The target is the enamine deaminase RidA from Rhodospirillales.

Target sequence: MTIHNPDSIAAPVGAYVHGLETAPGARILHVSGQIGMAKDGTIPAGTKAQSELVWQNIAEILASAGMEISDIVKMTAYLLGPEDLADYGAARTAALAGHKPTSTLIFVAGLVKPELRVEVEVVAAKA

Starting nanobody, numbered sequentially rather than by an antibody scheme: QVQLVESGGGLVQAGGSLRLSCAASGRSLSRYNVGWFRQAPGKERDIVAAIIVGIGKTYYADSVKGRFTISRDNAKNTVYLQMNSLKPEDTAVYYCNAGDSEGLGVPGDSSWGQGTQVTVSS

In silico complex, binder last:
Amino acid sequence: MTIHNPDSIAAPVGAYVHGLETAPGARILHVSGQIGMAKDGTIPAGTKAQSELVWQNIAEILASAGMEISDIVKMTAYLLGPEDLADYGAARTAALAGHKPTSTLIFVAGLVKPELRVEVEVVAAKA
Amino acid sequence: QVQLVESGGGLVQAGGSLRLSCAASGRSLSRYNVGWFRQAPGKERDIVAAIIVGIGKTYYADSVKGRFTISRDNAKNTVYLQMNSLKPEDTAVYYCNAGDSEGLGVPGDSSWGQGTQVTVSS
Repeated sequence: MTIHNPDSIAAPVGAYVHGLETAPGARILHVSGQIGMAKDGTIPAGTKAQSELVWQNIAEILASAGMEISDIVKMTAYLLGPEDLADYGAARTAALAGHKPTSTLIFVAGLVKPELRVEVEVVAAKA
Repeated sequence: QVQLVESGGGLVQAGGSLRLSCAASGRSLSRYNVGWFRQAPGKERDIVAAIIVGIGKTYYADSVKGRFTISRDNAKNTVYLQMNSLKPEDTAVYYCNAGDSEGLGVPGDSSWGQGTQVTVSS
């Protein structure tokens, strides 16, 4: 993957890059938005536990395709508000383990269930 | 890297007011989420208020809503916490934190100040 952070715009200030170009012929995996739901369908209370499950679910989906977290090209995170940033950010940092994807974070009016506080979708690519 | 210095703490009687300042150098705070956190003795550091990069959406913990106001002055590269109607329960060390667009208050990852003590006497 080739990083594109042009000097003509403000530099990234966090754990992301402005652009990530995939190699020609790379396999592409589109991952549906993951919520903090365990295999048995339970959703734990709070942003910390939900974020940890989101990343566990993403890691399992990547592994099923023979991919890993470092293959993530794009992520989009949906949170309810600023109160979620600390717990979400800690889980994101731990899960990415120094990998810097392209990244969007949005505060939304709600997720499909009232107890949900976080949802993350990713795109991964592997040559 | 952003460097933060908190100031404005002190001793105040219940019902009084203080204004905390979080002055930054090295980077513009306009590029960061900024939060105020507090830590009372024997407790974990808890979020009090936050102001989000961009249009400045704010958050307040339930215990401080209506009493505390967070604001940003980009020209002075400073974030403020106006604390009104102070209660003994507000006694803590107050910290500011600058997090990237993807987080705030992340342990060991984001920029913290050294803290400023607020003591509210009855």

All structures and binding outcomes here are computed predictions, and none has been measured.

What happens when the binder's CDR3 takes Asp100 to Glu and Glu102 to His? Asp100 rests on target Val13 and Gly14 and hydrogen-bonds to the Ala15 backbone, while Glu102 forms a salt bridge with target Arg92 and a hydrogen bond with Ser103. Predicted binding is weaker, so the starting design remains the parent sequence. The mutant has no reliable pose, but losing the salt bridge may matter in this setting.

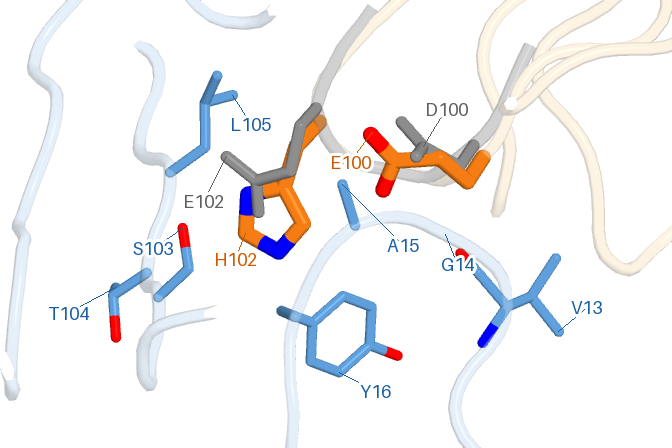
Asp100 to Glu and Glu102 to His near target Val13, Tyr16 and Ser103, with old side chains gray, new ones orange and target residues blue. Throughout, dashed lines are the polar contacts of just the one model drawn; some don't hold up in repeat predictions, and the text doesn't count them.

How do Leu104 to Tyr and Asp109 to Glu fare, both in CDR3? Leu104 lies against target Leu85 and shares a backbone hydrogen bond with Ala86; Asp109 grazes target Thr93. The mutant underperforms in silico and is dropped. Its placement is uncertain, though tyrosine's hydroxyl may suit this nonpolar helix surface poorly.

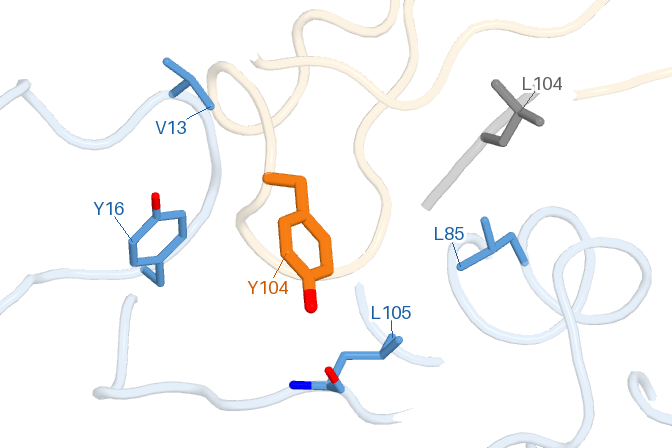
Leu104 to Tyr, overlaid on the parent's pose, near target Leu85 and Leu105.

What about Tyr32 to Phe in CDR1 with Gly103 to Arg in CDR3? Tyr32 leans on target Val13, and Gly103 brushes target Leu85 and Gly89. This mutant is less likely to bind, by the model, and is set aside. No dependable pose emerges; arginine may be too bulky where glycine passes the helix.

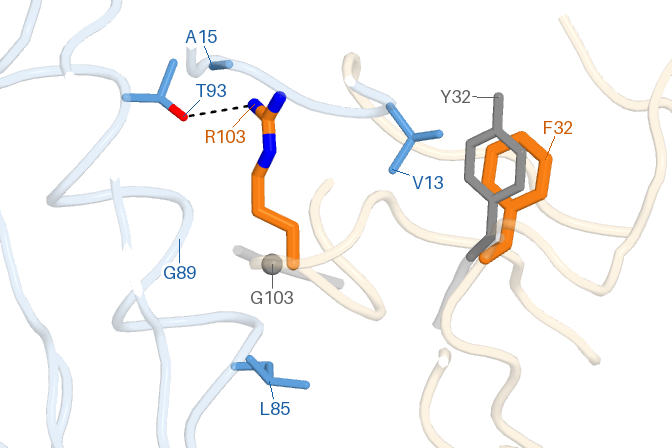
Tyr32 to Phe and Gly103 to Arg near target Val13, Leu85 and Gly89.

What follows from Tyr59 to Lys in CDR2 and Val106 to Glu in CDR3? Tyr59 covers target Pro82 and Glu83, and Val106 meets target Gly89 and Ala90. The pair is predicted to be deleterious and is not kept. The model cannot place the mutant confidently, perhaps because both edits put charge where uncharged side chains packed.

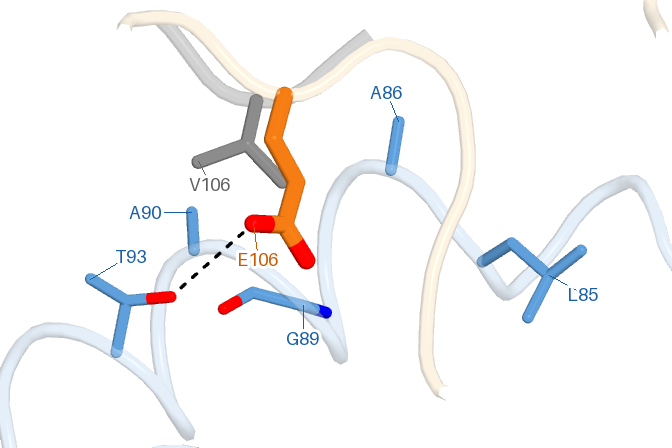
Val106 to Glu near target Gly89 and Ala90.

How does CDR3 respond to Ser101 to Lys and Leu104 to Phe? Ser101 only skims target Tyr16 and Leu105, while Leu104 contacts target Leu85 and Ala86. Predicted binding is stronger, and this mutant becomes the parent sequence. In a shifted pose, Lys101 packs against target Tyr16 and Ser103 and hydrogen-bonds to the Ser103 backbone. Phe104 covers target Leu85 and Ala86, its backbone bond now going to Leu85. Lysine's reach and the larger ring may together outweigh the hydrogen bonds lost by binder Asp100 and Glu102.

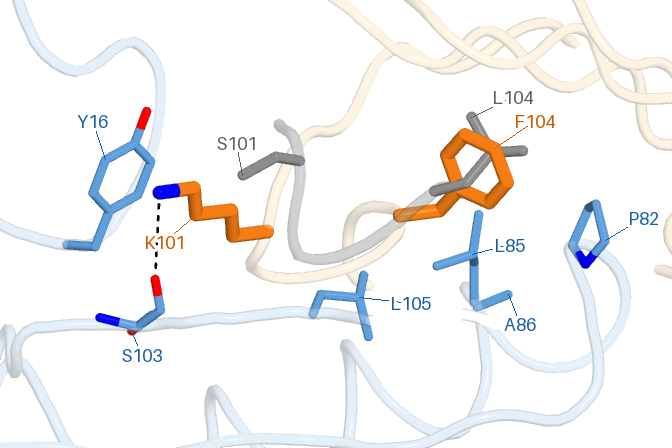
Ser101 to Lys and Leu104 to Phe near target Tyr16, Leu85, Ala86 and Ser103.

What comes of Asn33 to Val in CDR1 and Pro107 to Glu in CDR3? Asn33 touches target Leu85, and Pro107 has no stable contact. The mutant outperforms in silico, and both edits enter the parent sequence. Val33 nestles among target Pro82, Leu85 and Phe107, while Glu107 makes no lasting contact and binder Phe104 loses its backbone bond. Matching a nonpolar patch with valine is a plausible reason, although neither edit is tried alone.

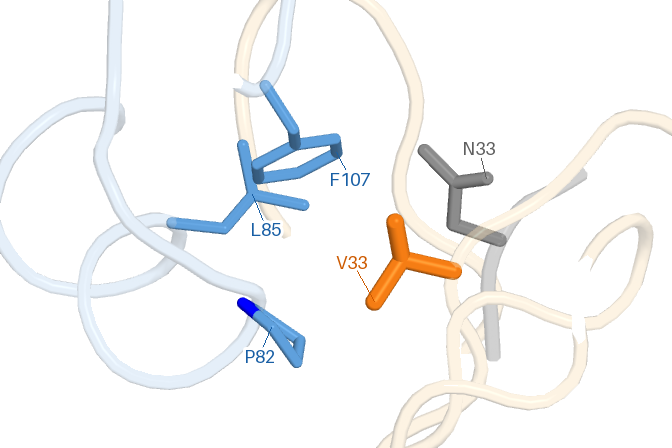
Asn33 to Val near target Pro82, Leu85 and Phe107.

What is the effect of Gly99 to Asp and Phe104 to Lys in CDR3? Gly99 grazes target Leu85, and Phe104 sits on target Leu85 and Ala86. Predicted binding is much weaker, and the parent sequence stands. There is no trustworthy pose, but both edits would bring charge to a hydrophobic surface that offers little to replace lost water.

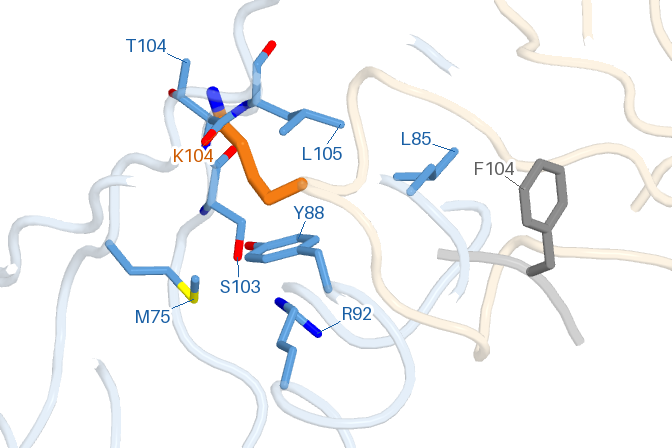
Phe104 to Lys, overlaid on the parent's pose, near target Leu85, Tyr88 and Arg92.

Where do Arg27 to Glu in CDR1 and Thr58 to Trp in CDR2 lead? Arg27 rests on target Val13, and Thr58 lightly touches target Pro82. The mutant is far less likely to bind, by the model, and is discarded. Neither new residue holds a contact, and the pose moves, taking binder Val33 off target Pro82 and Phe107. New hydrogen bonds elsewhere apparently cannot repay the lost packing.

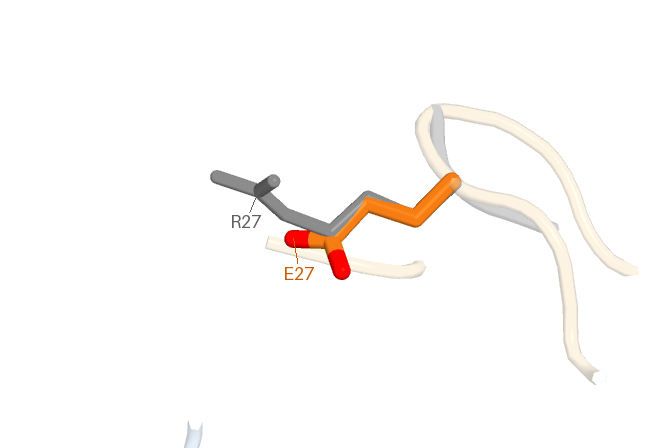
Arg27 to Glu, with the old binder overlaid on the new pose and no target residue close enough to draw.

What do Asp100 to Lys and Phe104 to Tyr do in CDR3? Asp100 now contacts target Val13, while Phe104 lies on target Leu85 and Ala86. The edits are predicted to be deleterious and are left behind. Tyr104 keeps the same partners, and Lys100 even adds a hydrogen bond to the target's Val13 backbone. The contacts do not explain the decline, though both mutants with Tyr104 fall short.

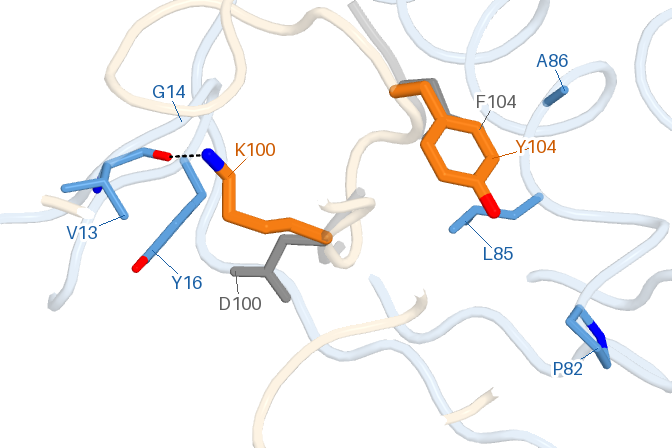
Asp100 to Lys and Phe104 to Tyr near target Val13, Leu85 and Ala86.

How do Ile52 to Val in CDR2 and Lys101 to Leu in CDR3 compare with the parent sequence? Ile52 spans target Pro82 and Phe107; Lys101 packs against target Tyr16, Ser103 and Leu105 and bonds to the Ser103 backbone. The mutant underperforms badly in silico and is not kept. The pose shifts, Val52 retains only Pro82, and Leu101 trades lysine's partners for target Phe107. Shorter reach and the missing hydrogen bond may both contribute.

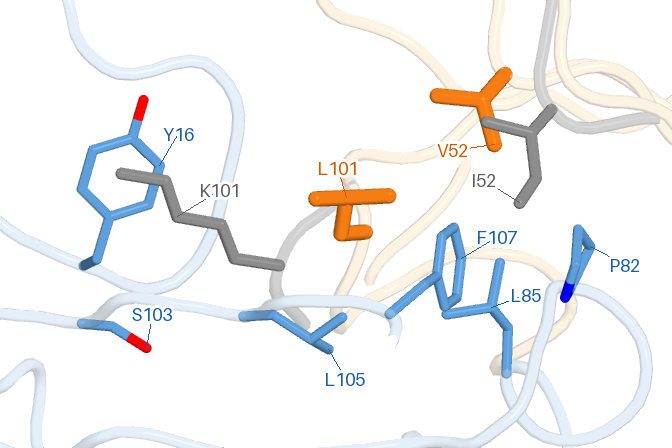
Ile52 to Val and Lys101 to Leu near target Pro82, Ser103 and Phe107.

What if Ile52 goes to Ala in CDR2 and Val106 to Ser in CDR3? Ile52 contacts target Pro82 and Phe107, and Val106 now lies against target Gly14. Predicted binding is far weaker, so neither edit stays. No convincing pose results, possibly because both edits remove nonpolar bulk from the interface.

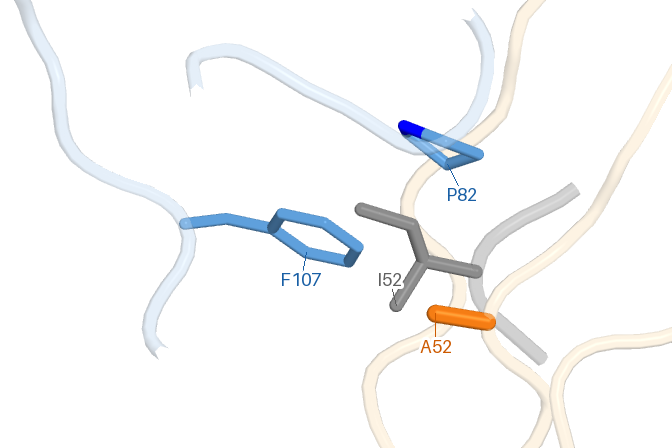
Ile52 to Ala near target Pro82 and Phe107.

How does CDR2 take Lys57 to Met and Tyr59 to Met? Lys57 hydrogen-bonds to the backbone of target Leu80, and Tyr59 leans on target Glu83. The pair is predicted to be strongly deleterious and is dropped. Met59 packs against target Pro82 and Glu83, but Met57 has no steady partner, and binder Lys101 leaves target Leu105. Methionine cannot donate lysine's hydrogen bond, which may explain part of the loss.

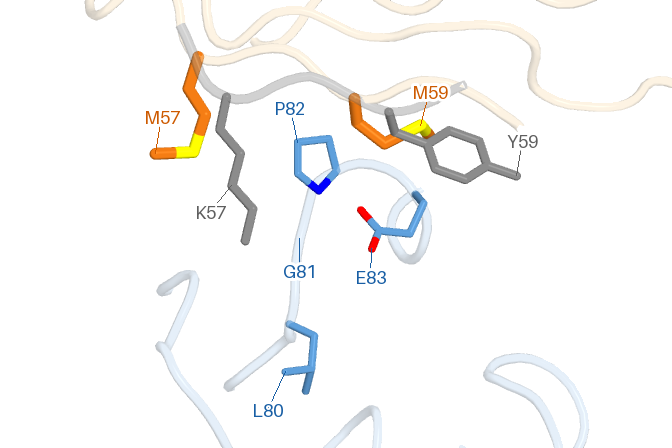
Lys57 to Met and Tyr59 to Met near target Leu80, Pro82 and Glu83.

What results from Tyr32 to Phe in CDR1 with Val106 to Lys in CDR3? Tyr32 now only brushes target Val13, and Val106 touches target Gly14. By the model, this mutant is much less likely to bind, and the parent sequence is unchanged. The pose is unresolved. Like the glutamate and serine tried earlier, Lys106 may be too polar, but the accompanying edits cloud each comparison.

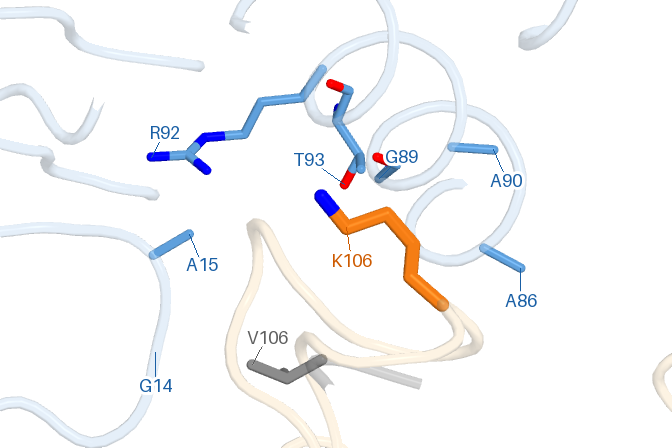
Val106 to Lys, overlaid on the parent's pose, near target Gly14, Gly89 and Arg92.

What about Glu102 to Ile and Gly103 to Lys in CDR3? Glu102 packs against target Gly14 and Arg92, and Gly103 skims target Leu85 and Gly89. Predicted binding is much weaker, and the edits are discarded. Without a reliable pose the cause is uncertain, but the loop may need glycine's small size or flexibility.

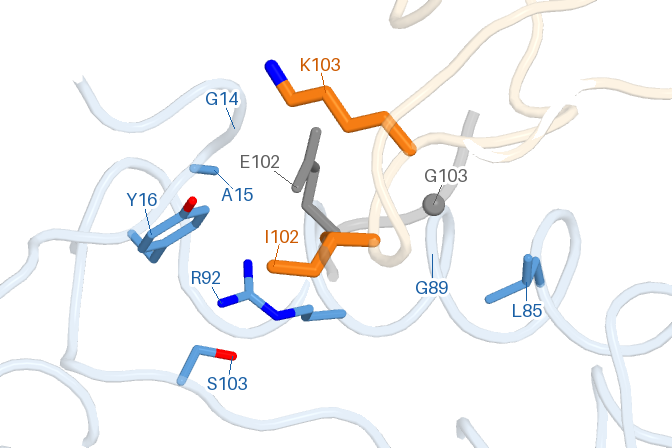
Glu102 to Ile and Gly103 to Lys near target Gly14, Leu85, Gly89 and Arg92.

What happens with Tyr32 to Met in CDR1 and Gly103 to Thr in CDR3? Tyr32 grazes target Val13, as Gly103 does target Leu85 and Gly89. This mutant underperforms by a wide margin in silico and is set aside. Neither new residue keeps a contact. As the pose shifts, binder Val33 loses target Pro82 and Phe107, and binder Lys101 loses target Tyr16. Even a modest side chain at 103 may disturb the fit, though the Tyr32 edit could also be responsible.

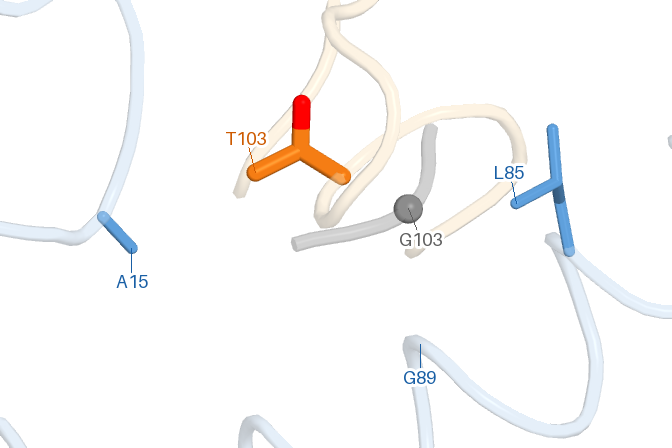
Gly103 to Thr near target Ala15, Leu85 and Gly89.

How do Arg31 to Tyr in CDR1 and Lys101 to Leu in CDR3 fare? Arg31 lightly touches target Val13 and Tyr16, while Lys101 engages target Tyr16, Ser103 and Leu105. The edits are predicted to be strongly deleterious and are not carried forward. Tyr31 finds no stable partner. Leu101 meets target Leu85, Leu105 and Phe107 in an altered pose that pulls binder Val33 off Pro82 and Phe107. New hydrophobic contacts seem a poor substitute for lysine's hold on Ser103.

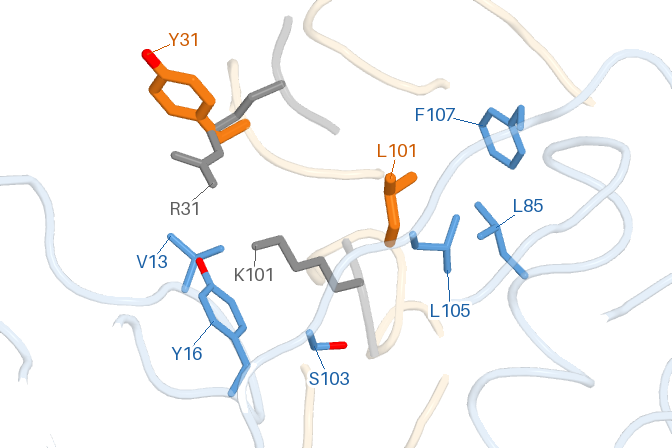
Arg31 to Tyr and Lys101 to Leu near target Val13, Leu85, Leu105 and Phe107.

What follows when CDR3 takes Lys101 to Leu and Glu102 to Asp? Lys101 packs against target Tyr16, Ser103 and Leu105 and bonds to the Ser103 backbone; Glu102 contacts target Gly14 and Arg92. The mutant is far less likely to bind, by the model, and the parent sequence holds. Leu101 merely grazes target Leu85, and Asp102 moves to target Val13. Every Leu101 mutant shifts the pose and takes binder Val33 off target Phe107, suggesting that lysine helps position the whole binder.

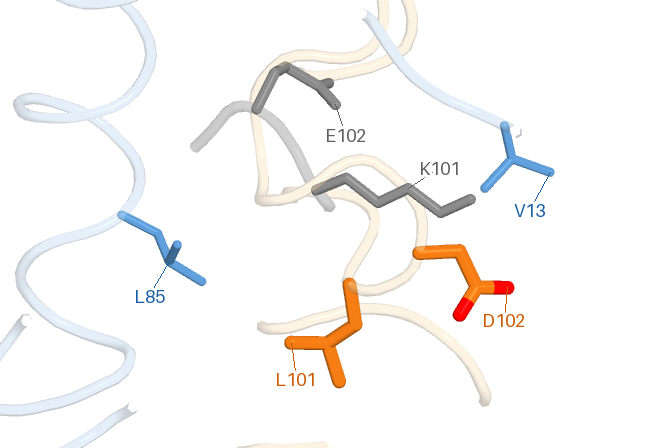
Lys101 to Leu and Glu102 to Asp, with the old binder overlaid on the new pose, near target Val13 and Leu85.

What do Asp100 to Glu and Glu102 to His do in the present CDR3? Asp100 touches target Val13, and Glu102 lies against target Gly14 and Arg92. The pair is predicted to be beneficial and joins the parent sequence. Glu100 keeps Val13 and reaches target Tyr16, packing against it and forming a hydrogen bond, while His102 settles on target Val13 and Gly14. The same edits weakened predicted binding in the starting design. There they replaced residues making hydrogen bonds and a salt bridge, so with those already gone there is probably less to lose.

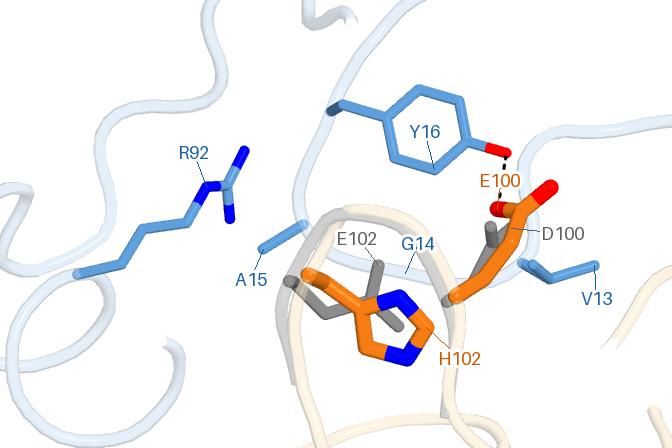
Asp100 to Glu and Glu102 to His near target Val13, Gly14, Tyr16 and Arg92.

This mutant is the best design overall, with a confidently modelled interface and far stronger predicted binding than the start. It carries Asn33 to Val, Asp100 to Glu, Ser101 to Lys, Glu102 to His, Leu104 to Phe and Pro107 to Glu.

Final sequence: QVQLVESGGGLVQAGGSLRLSCAASGRSLSRYVVGWFRQAPGKERDIVAAIIVGIGKTYYADSVKGRFTISRDNAKNTVYLQMNSLKPEDTAVYYCNAGEKHGFGVEGDSSWGQGTQVTVSS

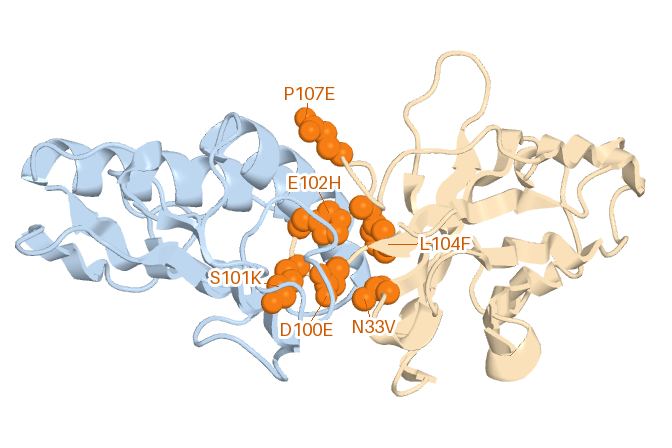
The final complex, with the target pale blue, the binder pale orange and side chains that differ from the start as orange spheres.

Because every edit is tried in a pair, what this target wants is inferred from patterns. The predictions favor nonpolar cover over target Pro82, Leu85, Ala86 and Phe107, supplied chiefly by binder Val33, Ile52 and Phe104, with Tyr59 alongside on target Glu83. They favor a long hydrogen-bond donor at binder position 101, where lysine reaches the target's Ser103 backbone, and keeping Lys57. In that setting, they also favor Glu100 and His102 against the target loop from Val13 to Tyr16.

The predictions disfavor charge or a hydroxyl at binder position 104, smaller side chains at 52, leucine at 101, polar residues at 106, and replacing Gly103 or Tyr32. Above all, they favor edits that preserve the packing on the target's hydrophobic patch, since new hydrogen bonds elsewhere do not rescue the mutants that slip off it.